# Mutating a minibinder against an AadA C-terminal domain-containing protein

The target is the adenylyltransferase AadA C-terminal domain-containing protein from Chloroflexota.

Target sequence: MRTNGPTPDLALNAVLHELVTSIQAILSDNFIAAYLQGSFALGDWDIDSDVDFLVAIEREVSDADSSALQAMHARIYDLDSHWAQHLEGSYFPRDTLKRYDPTSKKLLYLDNTSRVLIRSHHCDTQVVRWVVRECGITLAGPPPDKLITSVSADDLRQEVLMAMRDWAQQIFADPDQINNRFYQPFAVLTYCRMLYTLYVGRVASKPAAAEWAKGALDSRWAGLIQRARKERPNPSLKIRRPADMEDLKSTLAFIRYALDIGGRYGKTQI

Starting binder: MARRRRRRFIFKNPFYLQFLFIVKRQSPGDYEKVEEIIIDTGGDIDKVEEELEKAGLPHLAKRFRNQWKLDRHFRKYR

Predicted complex (target, then binder):
């Protein structure tokens, strides 16, 4: 239920209003639209969630407007509101947003907890385009299906298979990177989401993907998945605590399982 | 006032906190220098990496970049 804003949270709506009106003032006729994506669009947000936004612009931002956007993001970051330090998002030229192009220029991007714009392709993915198009909350401008070409299930699957392999390679090379109470359960839930996308051809929230995985995958994983779902921690406290040793071992085994069943589903040698 | 908040907000990002904890565990003599670099340049991962190299910590600079890649994979899937 909303009370005249894009979310049920009044403090968040105030931050989003300040964000969108400031962007519109700076970008003027270059502004097309702003959307919420991520957990807010998928319906699985909580107080610890990133506020994932996406801004559509007509053309690449001038140096002057880039500097103005930087000053604006620094100003919003300093507001006395919880949400103001948790904005994350990118500025997409219309043609870049329309369809994925690996040759496009890196986008202006603000990371969670950062007050500095950088250039990154982090949000420049098929998954993000799918979520914005199918589930995005419009903050300003036209509906997202006017700006984003339909993302096929096969496009999602191709991206997911690459991500599954890339993540596994890094994790197996150094499992210590997930050896804490924050990243160990996130690894489990993320692989549930990737398997969901591979098998279903859609993007699901963490809770929905976990529930699907418990029913669809080998039942030996149900306990691990359920324990990962129940972690609702303060991130700084969880980072300091090592993972349960058996859960870490099980997580590595789950990732191997995911790679095996993902290989059978799609092409194994891409 | 943003001064005190700016010094602490970067570590609300699990990525930077994770890296600092790994340094504390694996290279504790470098902890304070790494913390300073992150406070001064966090949010710009290229600058953090550059400052670690300038500080004579190229192994930690490489680890920082590798952990960034992994963190981006986790967050890339929204």
């Amino acid at each position: 239920m909303r009370t005249n804003g894009p979310t049920p949270d009044l403090a968040l709506n105030a931050v989003l209003h300040e964000l969108v009106t400031s962007i519109q003032a700076i970008l003027s006729d270059n502004f097309i639209a702003a959307y919420l994506q991520g957990s807010f669009a998928l319906g699985d947000w909580d107080i610890d969630s990133d506020v994932d936004f996406l801004v559509a612009i007509e053309r690449e931002v001038s140096d002057a407007d880039s500097s103005a956007l930087q000053a604006m993001h620094a100003r919003i970051y300093d507001l006395d509101s919880h949400w103001a330090q948790h904005l994350e998002g990118s500025y997409f030229p219309r043609d870049t947003l329309k369809r994925y192009d690996p040759t496009s220029k890196k986008l202006l991007y603000l990371d969670n907890t950062s007050r500095v714009l950088i250039r990154s392709h982090h949000c420049d993915t098929q998954v993000v385009r799918w979520v914005v198009r199918e589930c995005g909350i419009t903050l300003a401008g036209p509906p997202p299906d006017k700006l984003i070409t339909s993302v096929s299930a096969d496009d999602l699957r191709q991206e997911v298979l690459m991500a599954m392999r890339d993540w596994a390679q890094q994790i197996f090379a150094d499992p210590d990177q997930i050896n804490n109470r924050f990243y160990q359960p996130f690894a489990v839930l993320t692989y549930c989401r990737m398997l969901y996308t591979l098998y279903v051809g859609r993007v699901a929230s963490k809770p929905a993907a976990a529930e699907w995985a418990k029913g669809a995958l080998d039942s030996r994983w149900a306990g691990l998945i359920q324990r990962a779902r129940k972690e609702r921690p303060n991130p700084s406290l969880k980072i300091r605590r090592p993972a349960d040793m058996e859960d870490l071992k099980s997580t590595l085994a789950f990732i191997r399982y995911a790679l095996d069943i993902g290989g059978r589903y799609g092409k194994t040698q891409i | 006032m943003a001064r005190r908040r700016r010094r602490r907000f970067i570590f609300k990002n699990p990525f930077y906190l994770q890296f600092l904890f790994i340094v504390k565990r694996q290279s504790p003599g470098d902890y304070e220098k790494v913390e300073e670099i992150i406070i001064d340049t966090g949010g710009d991962i290229d600058k953090v990496e550059e400052e670690l190299e300038k500080a004579g910590l190229p192994h930690l600079a490489k680890r920082f970049r590798n952990q960034w890649k992994l963190d981006r994979h986790f967050r890339k899937y929204r």

All structures here, and the effect of every mutation, are computational predictions rather than measurements.

## L17Y

Leu17, in the binder's second helix, rests against the target's Ser236 and Ile239. The L17Y variant is predicted to bind much worse, so the starting design remains the template.

Tyr17 reaches the same residues, but nearby the binder loses hydrogen bonds from Asn13 to the backbone of target Asn112 and from the Phe15 backbone to target Tyr183. The bulkier ring may shift this stretch out of position.

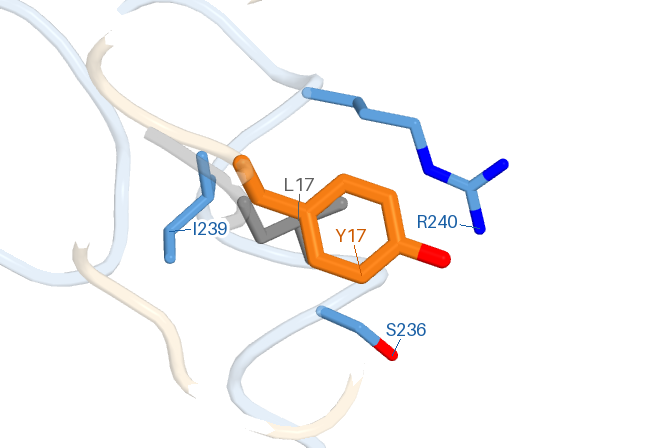
L17Y beside target Ser236, Ile239 and Arg240, with the old side chain gray, the new one orange and target residues blue. Only one of the repeated predictions is pictured each time, with dashes for its possible hydrogen bonds; only those that persist from model to model count as bonds in the text.

## R5M and F74E

Arg5, in the binder's first helix, only grazes target Asp78 and Leu79. Phe74, in the fifth helix, nestles among the target's Trp167, Ile178, Tyr183, Phe186 and Ala187. The computed verdict on R5M with F74E is strongly detrimental, and both are dropped.

The model finds no reliable placement for this variant, so its contacts cannot be read. Putting a carboxylate into a hydrophobic pocket is the likelier cause, although the two mutations are not separated.

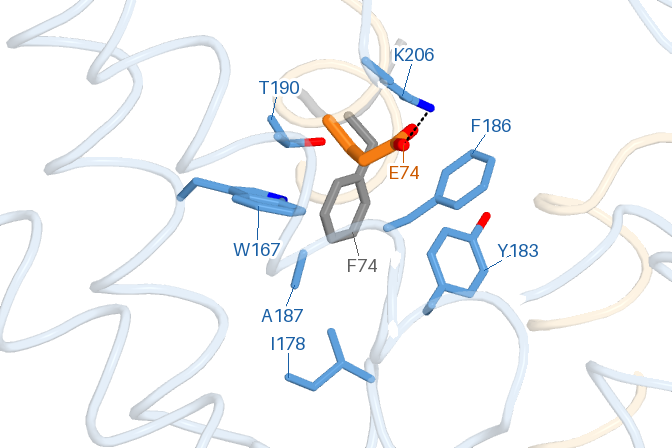
F74E among target residues including Trp167, Ile178, Tyr183 and Phe186.

## R5E and R25Q

This variant mutates the peripheral Arg5 together with Arg25, which forms a salt bridge from the second helix to target Asp176. The pair lowers predicted affinity and is not kept.

Neither Glu5 nor Gln25 holds a steady contact, and binder Phe9 comes away from target Tyr77 and Gln85. The missing salt bridge could be responsible, as could a negative charge near target Asp78 and Asp80.

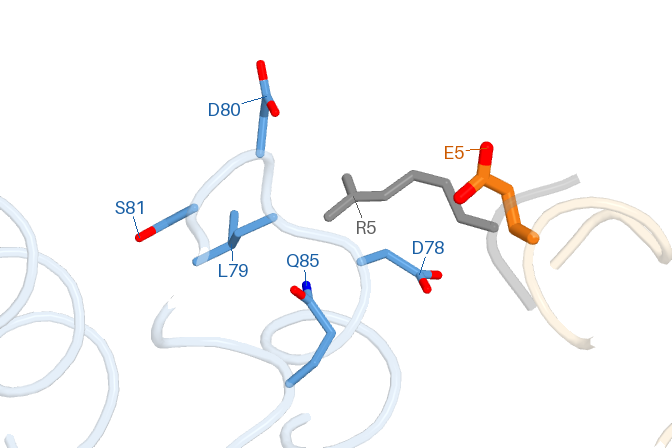
R5E near target Asp78, Leu79, Asp80 and Gln85.

## R25N

Here only Arg25, the partner of target Asp176, changes. The modelled interaction loses strength against the template, which stays in place.

Asn25 makes no lasting contact. Both neutral amides tried here give up the salt bridge, suggesting that this position needs arginine's reach and positive charge.

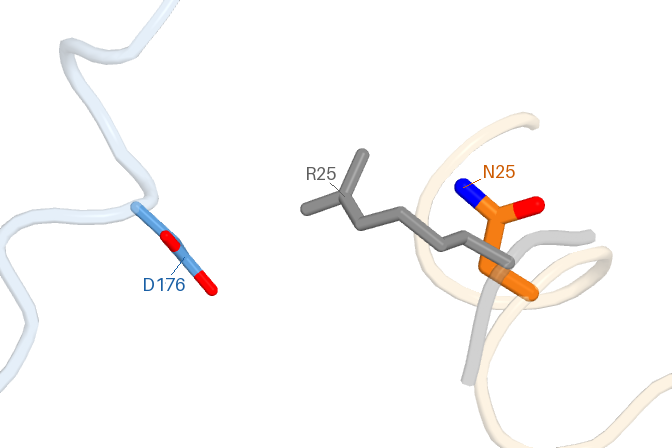
R25N opposite target Asp176.

## Q67A and H73N

In the binder's fifth helix, Gln67 lies against target Gln177 and His73 against target Trp167. The variant carrying Q67A and H73N shows better predicted binding and becomes the template.

Ala67 lets go of the target, while Asn73 stays against Trp167 and adds a backbone hydrogen bond to it. Further away, binder Ile10, Asn13 and Gly42 gain hydrogen bonds to target Thr113, Asp111 and Arg115, respectively, though Asn13 loses its bond to Thr113. The smaller side chains may let the whole binder settle differently, but neither can be credited alone.

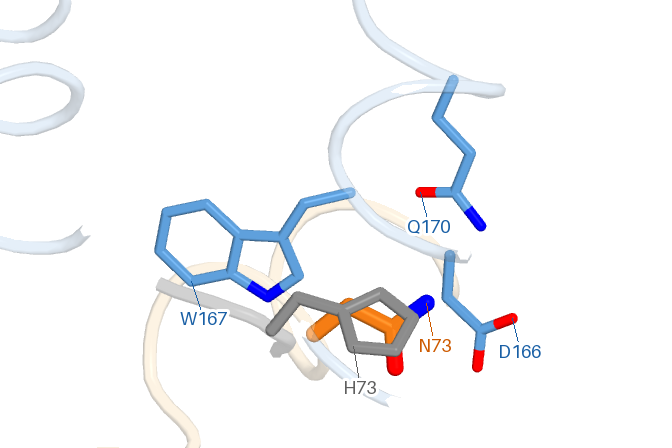
H73N beside target Asp166, Trp167 and Gln170.

## W68F and R78G

Binder Trp68 leans on target Ile118, and the terminal Arg78 forms salt bridges with target Asp50, Asp52 and Glu88. W68F with R78G leaves predicted binding about the same, and the template is unchanged.

Phe68 hardly reaches Ile118, and Gly78 only brushes its surroundings. Binder Arg6 gains a salt bridge to target Asp80, which may compensate. Alternatively, salt bridges at a flexible chain end may contribute little.

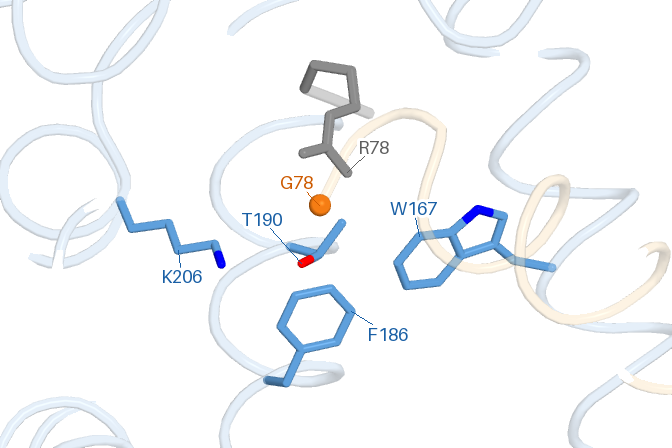
R78G near target Trp167, Phe186, Thr190 and Lys206, with the old binder laid onto the new pose.

## R75T

Arg75, in the fifth helix, pairs with the target's Glu88 and Asp111 and makes a backbone hydrogen bond to target His122. The R75T variant is expected to bind worse and is set aside.

Thr75 still hydrogen-bonds to His122, but the salt bridges disappear, as does the bond from binder Asn13 to Asp111. A short, neutral side chain is probably a poor match for this acidic patch.

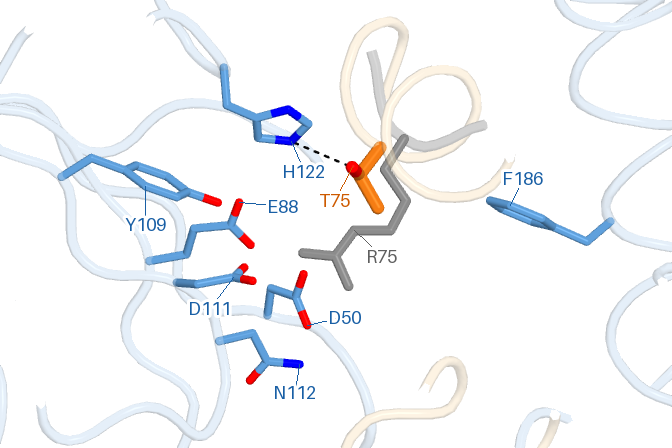
R75T with target residues including Glu88, Asp111 and His122.

## K12Q and P14S

Lys12 ends the binder's first helix and touches target His86. Pro14, at the start of the second, fits against target Phe182, Tyr183, Pro235 and Ile239. Together, K12Q and P14S are predicted to be very damaging, and neither is carried forward.

Gln12 hydrogen-bonds to His86. Ser14 keeps Phe182 and hydrogen-bonds to Tyr183, but loses Pro235 and Ile239. The new bonds apparently fail to make up for proline's nonpolar surface and rigidity, though K12Q may share the blame.

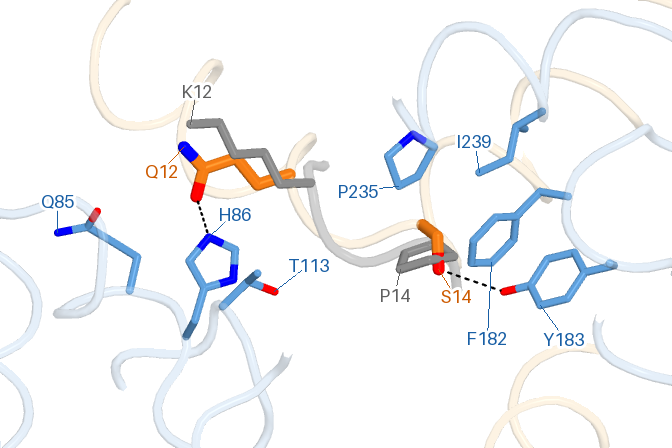
P14S and K12Q with target residues including His86, Phe182, Tyr183, Pro235 and Ile239.

## R7K and N73S

Binder Arg7 has no stable partner on the target, while Asn73 sits against target Trp167 and bonds to it through the backbone. R7K with N73S reduces computed affinity, so the template stands.

Lys7 is also unengaged, and Ser73 keeps the contacts of asparagine, so local interactions do not explain the result. At a distance, hydrogen bonds from binder Ile10, Asn13 and Gly42 are lost.

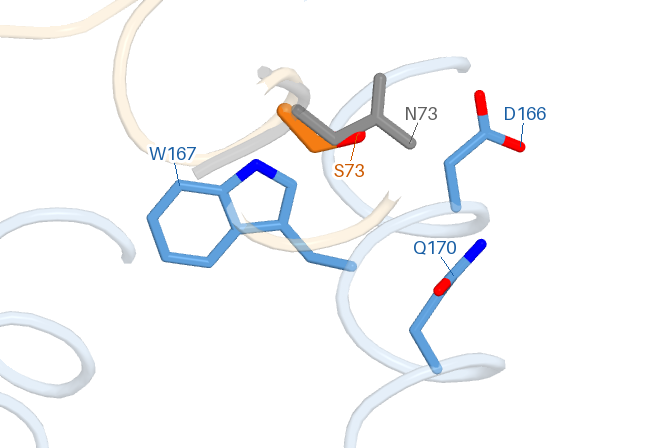
N73S beside target Asp166, Trp167 and Gln170.

## Q26K and K76Q

Gln26, in the second helix, has no steady contact in the template. Lys76, in the fifth, skims target His122, Thr125 and Val127. With Q26K and K76Q, the modelled interaction gains strength, and this variant is the new template.

Lys26 just reaches target Asp176, and Gln76 adds a light touch on target Glu159, while binder Arg78 loses its salt bridge to target Asp50. These contacts do little to explain the gain. Extra positive charge near target Asp174 and Asp176 may help, but neither mutation is tested alone.

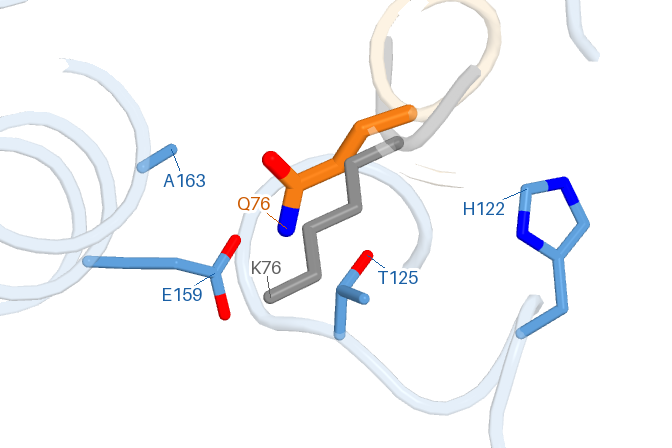
K76Q near target His122, Thr125, Glu159 and Ala163.

## F9L and Y77F

Binder Phe9 rests on target Gln85. Binder Tyr77 sits among target Val127, Val160, Arg193 and Met194, with a hydrogen bond to Thr197 and a backbone hydrogen bond to Arg193. The F9L and Y77F variant shows much poorer predicted binding and is discarded.

Leu9 keeps Gln85 and also touches the target's own Tyr77. Phe77 retains the packing but neither hydrogen bond. The smaller ring may be less firmly seated, although losing the aromatic ring at position 9 could also matter.

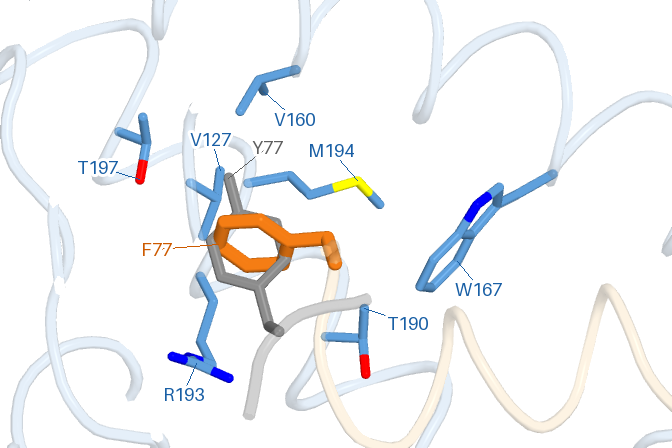
Y77F among target residues including Val127, Val160, Arg193, Met194 and Thr197.

## F9Y and L17F

These mutations enlarge binder Phe9, next to target Gln85, and binder Leu17, next to target Ser236 and Ile239. The result is a far weaker binder in the model, and the template is retained.

Tyr9 adds a hydrogen bond to Gln85, and Phe17 extends to target Arg240, so the contacts alone do not explain the drop. Since L17Y is similarly costly by itself, an aromatic ring at position 17 is the main suspect.

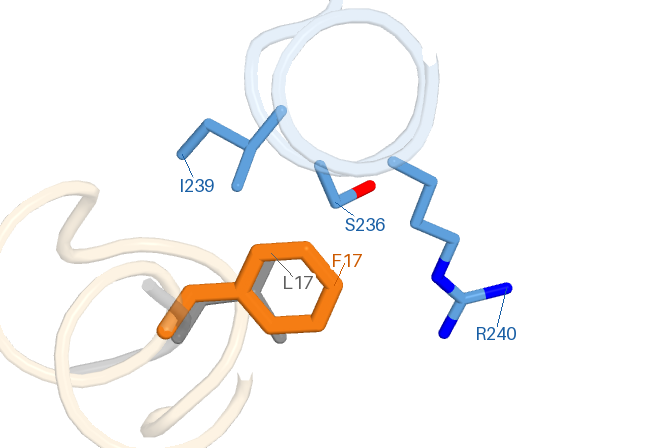
L17F beside target Ser236, Ile239 and Arg240.

## D44K and R72Y

Asp44, in a binder loop, lies against target Val116 and Ile118. Arg72, in the fifth helix, forms a salt bridge with target Asp111, hydrogen-bonds to Tyr109 and rests on His122. D44K with R72Y is predicted to bind worse and is not adopted.

Lys44 keeps only Val116. Tyr72 lies against target His121 and His122 but gives up the polar interactions. Removing positive charge from the acidic patch is a plausible cost, as with R75T, though D44K may contribute.

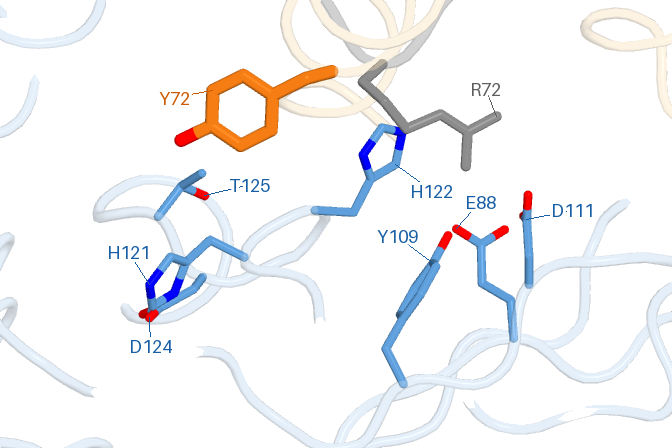
R72Y with target residues including Tyr109, Asp111, His121 and His122.

## Y77W

Binder Tyr77 occupies the pocket of target Val127, Val160, Arg193 and Met194, and hydrogen-bonds to Thr197 and, through its backbone, to Arg193. The computed verdict on Y77W is beneficial, and it joins the template.

Trp77 keeps the packing and the Arg193 bond, and extends to target Phe186 and Thr190. Binder Arg78 also regains its salt bridge to target Asp50. The larger indole probably fills the pocket more completely. The Thr197 bond is gone, so it is evidently dispensable when the ring is large enough.

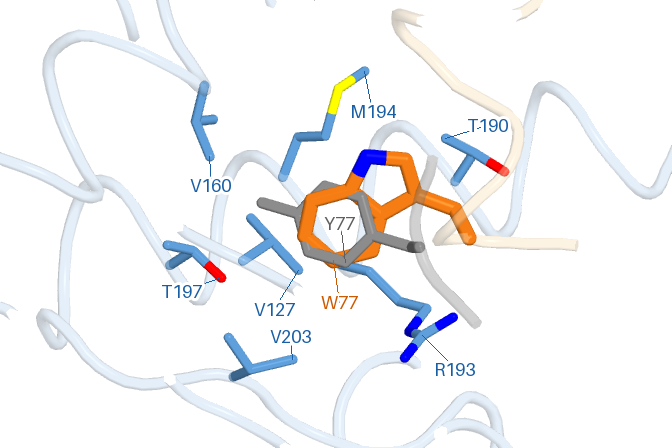
Y77W among target residues including Val127, Val160, Thr190, Arg193 and Met194.

## The resulting design

The best design carries Q26K, Q67A, H73N, K76Q and Y77W. It is predicted to bind far better than the starting binder, with a confidently modelled interface.

Final binder: MARRRRRRFIFKNPFYLQFLFIVKRKSPGDYEKVEEIIIDTGGDIDKVEEELEKAGLPHLAKRFRNAWKLDRNFRQWR

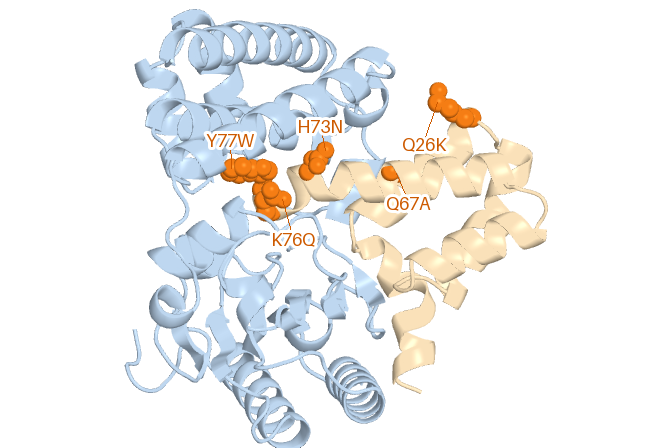
The final complex, with the target pale blue, the binder pale orange and the side chains that differ from the start as orange spheres.

## What this target wants from a binder

The predictions favor an interface built around the end of the binder's fifth helix. Position 77 does best with tryptophan in the pocket lined by target Val127, Val160 and Met194, and Phe74 supplies a hydrophobic ring against target Trp167 and Phe186. Asn73 with Ala67, and Lys26 with Gln76, are favored as pairs.

Long, positive side chains suit the target's acidic patches: Arg75 at Glu88 and Asp111, Arg25 at Asp176, and, less certainly, Arg72 nearby Arg75 and Lys26 at Asp174. The terminal Arg78 appears more expendable. In the second helix, the predictions favor compact nonpolar residues, with Pro14 against target Phe182 and Tyr183 and Leu17 against target Ser236 and Ile239.

They argue against aromatic rings at position 17 and short neutral side chains at 25 or 75. On the evidence of paired mutations only, they also discourage a negative charge at 74 and replacing Pro14 or Phe9.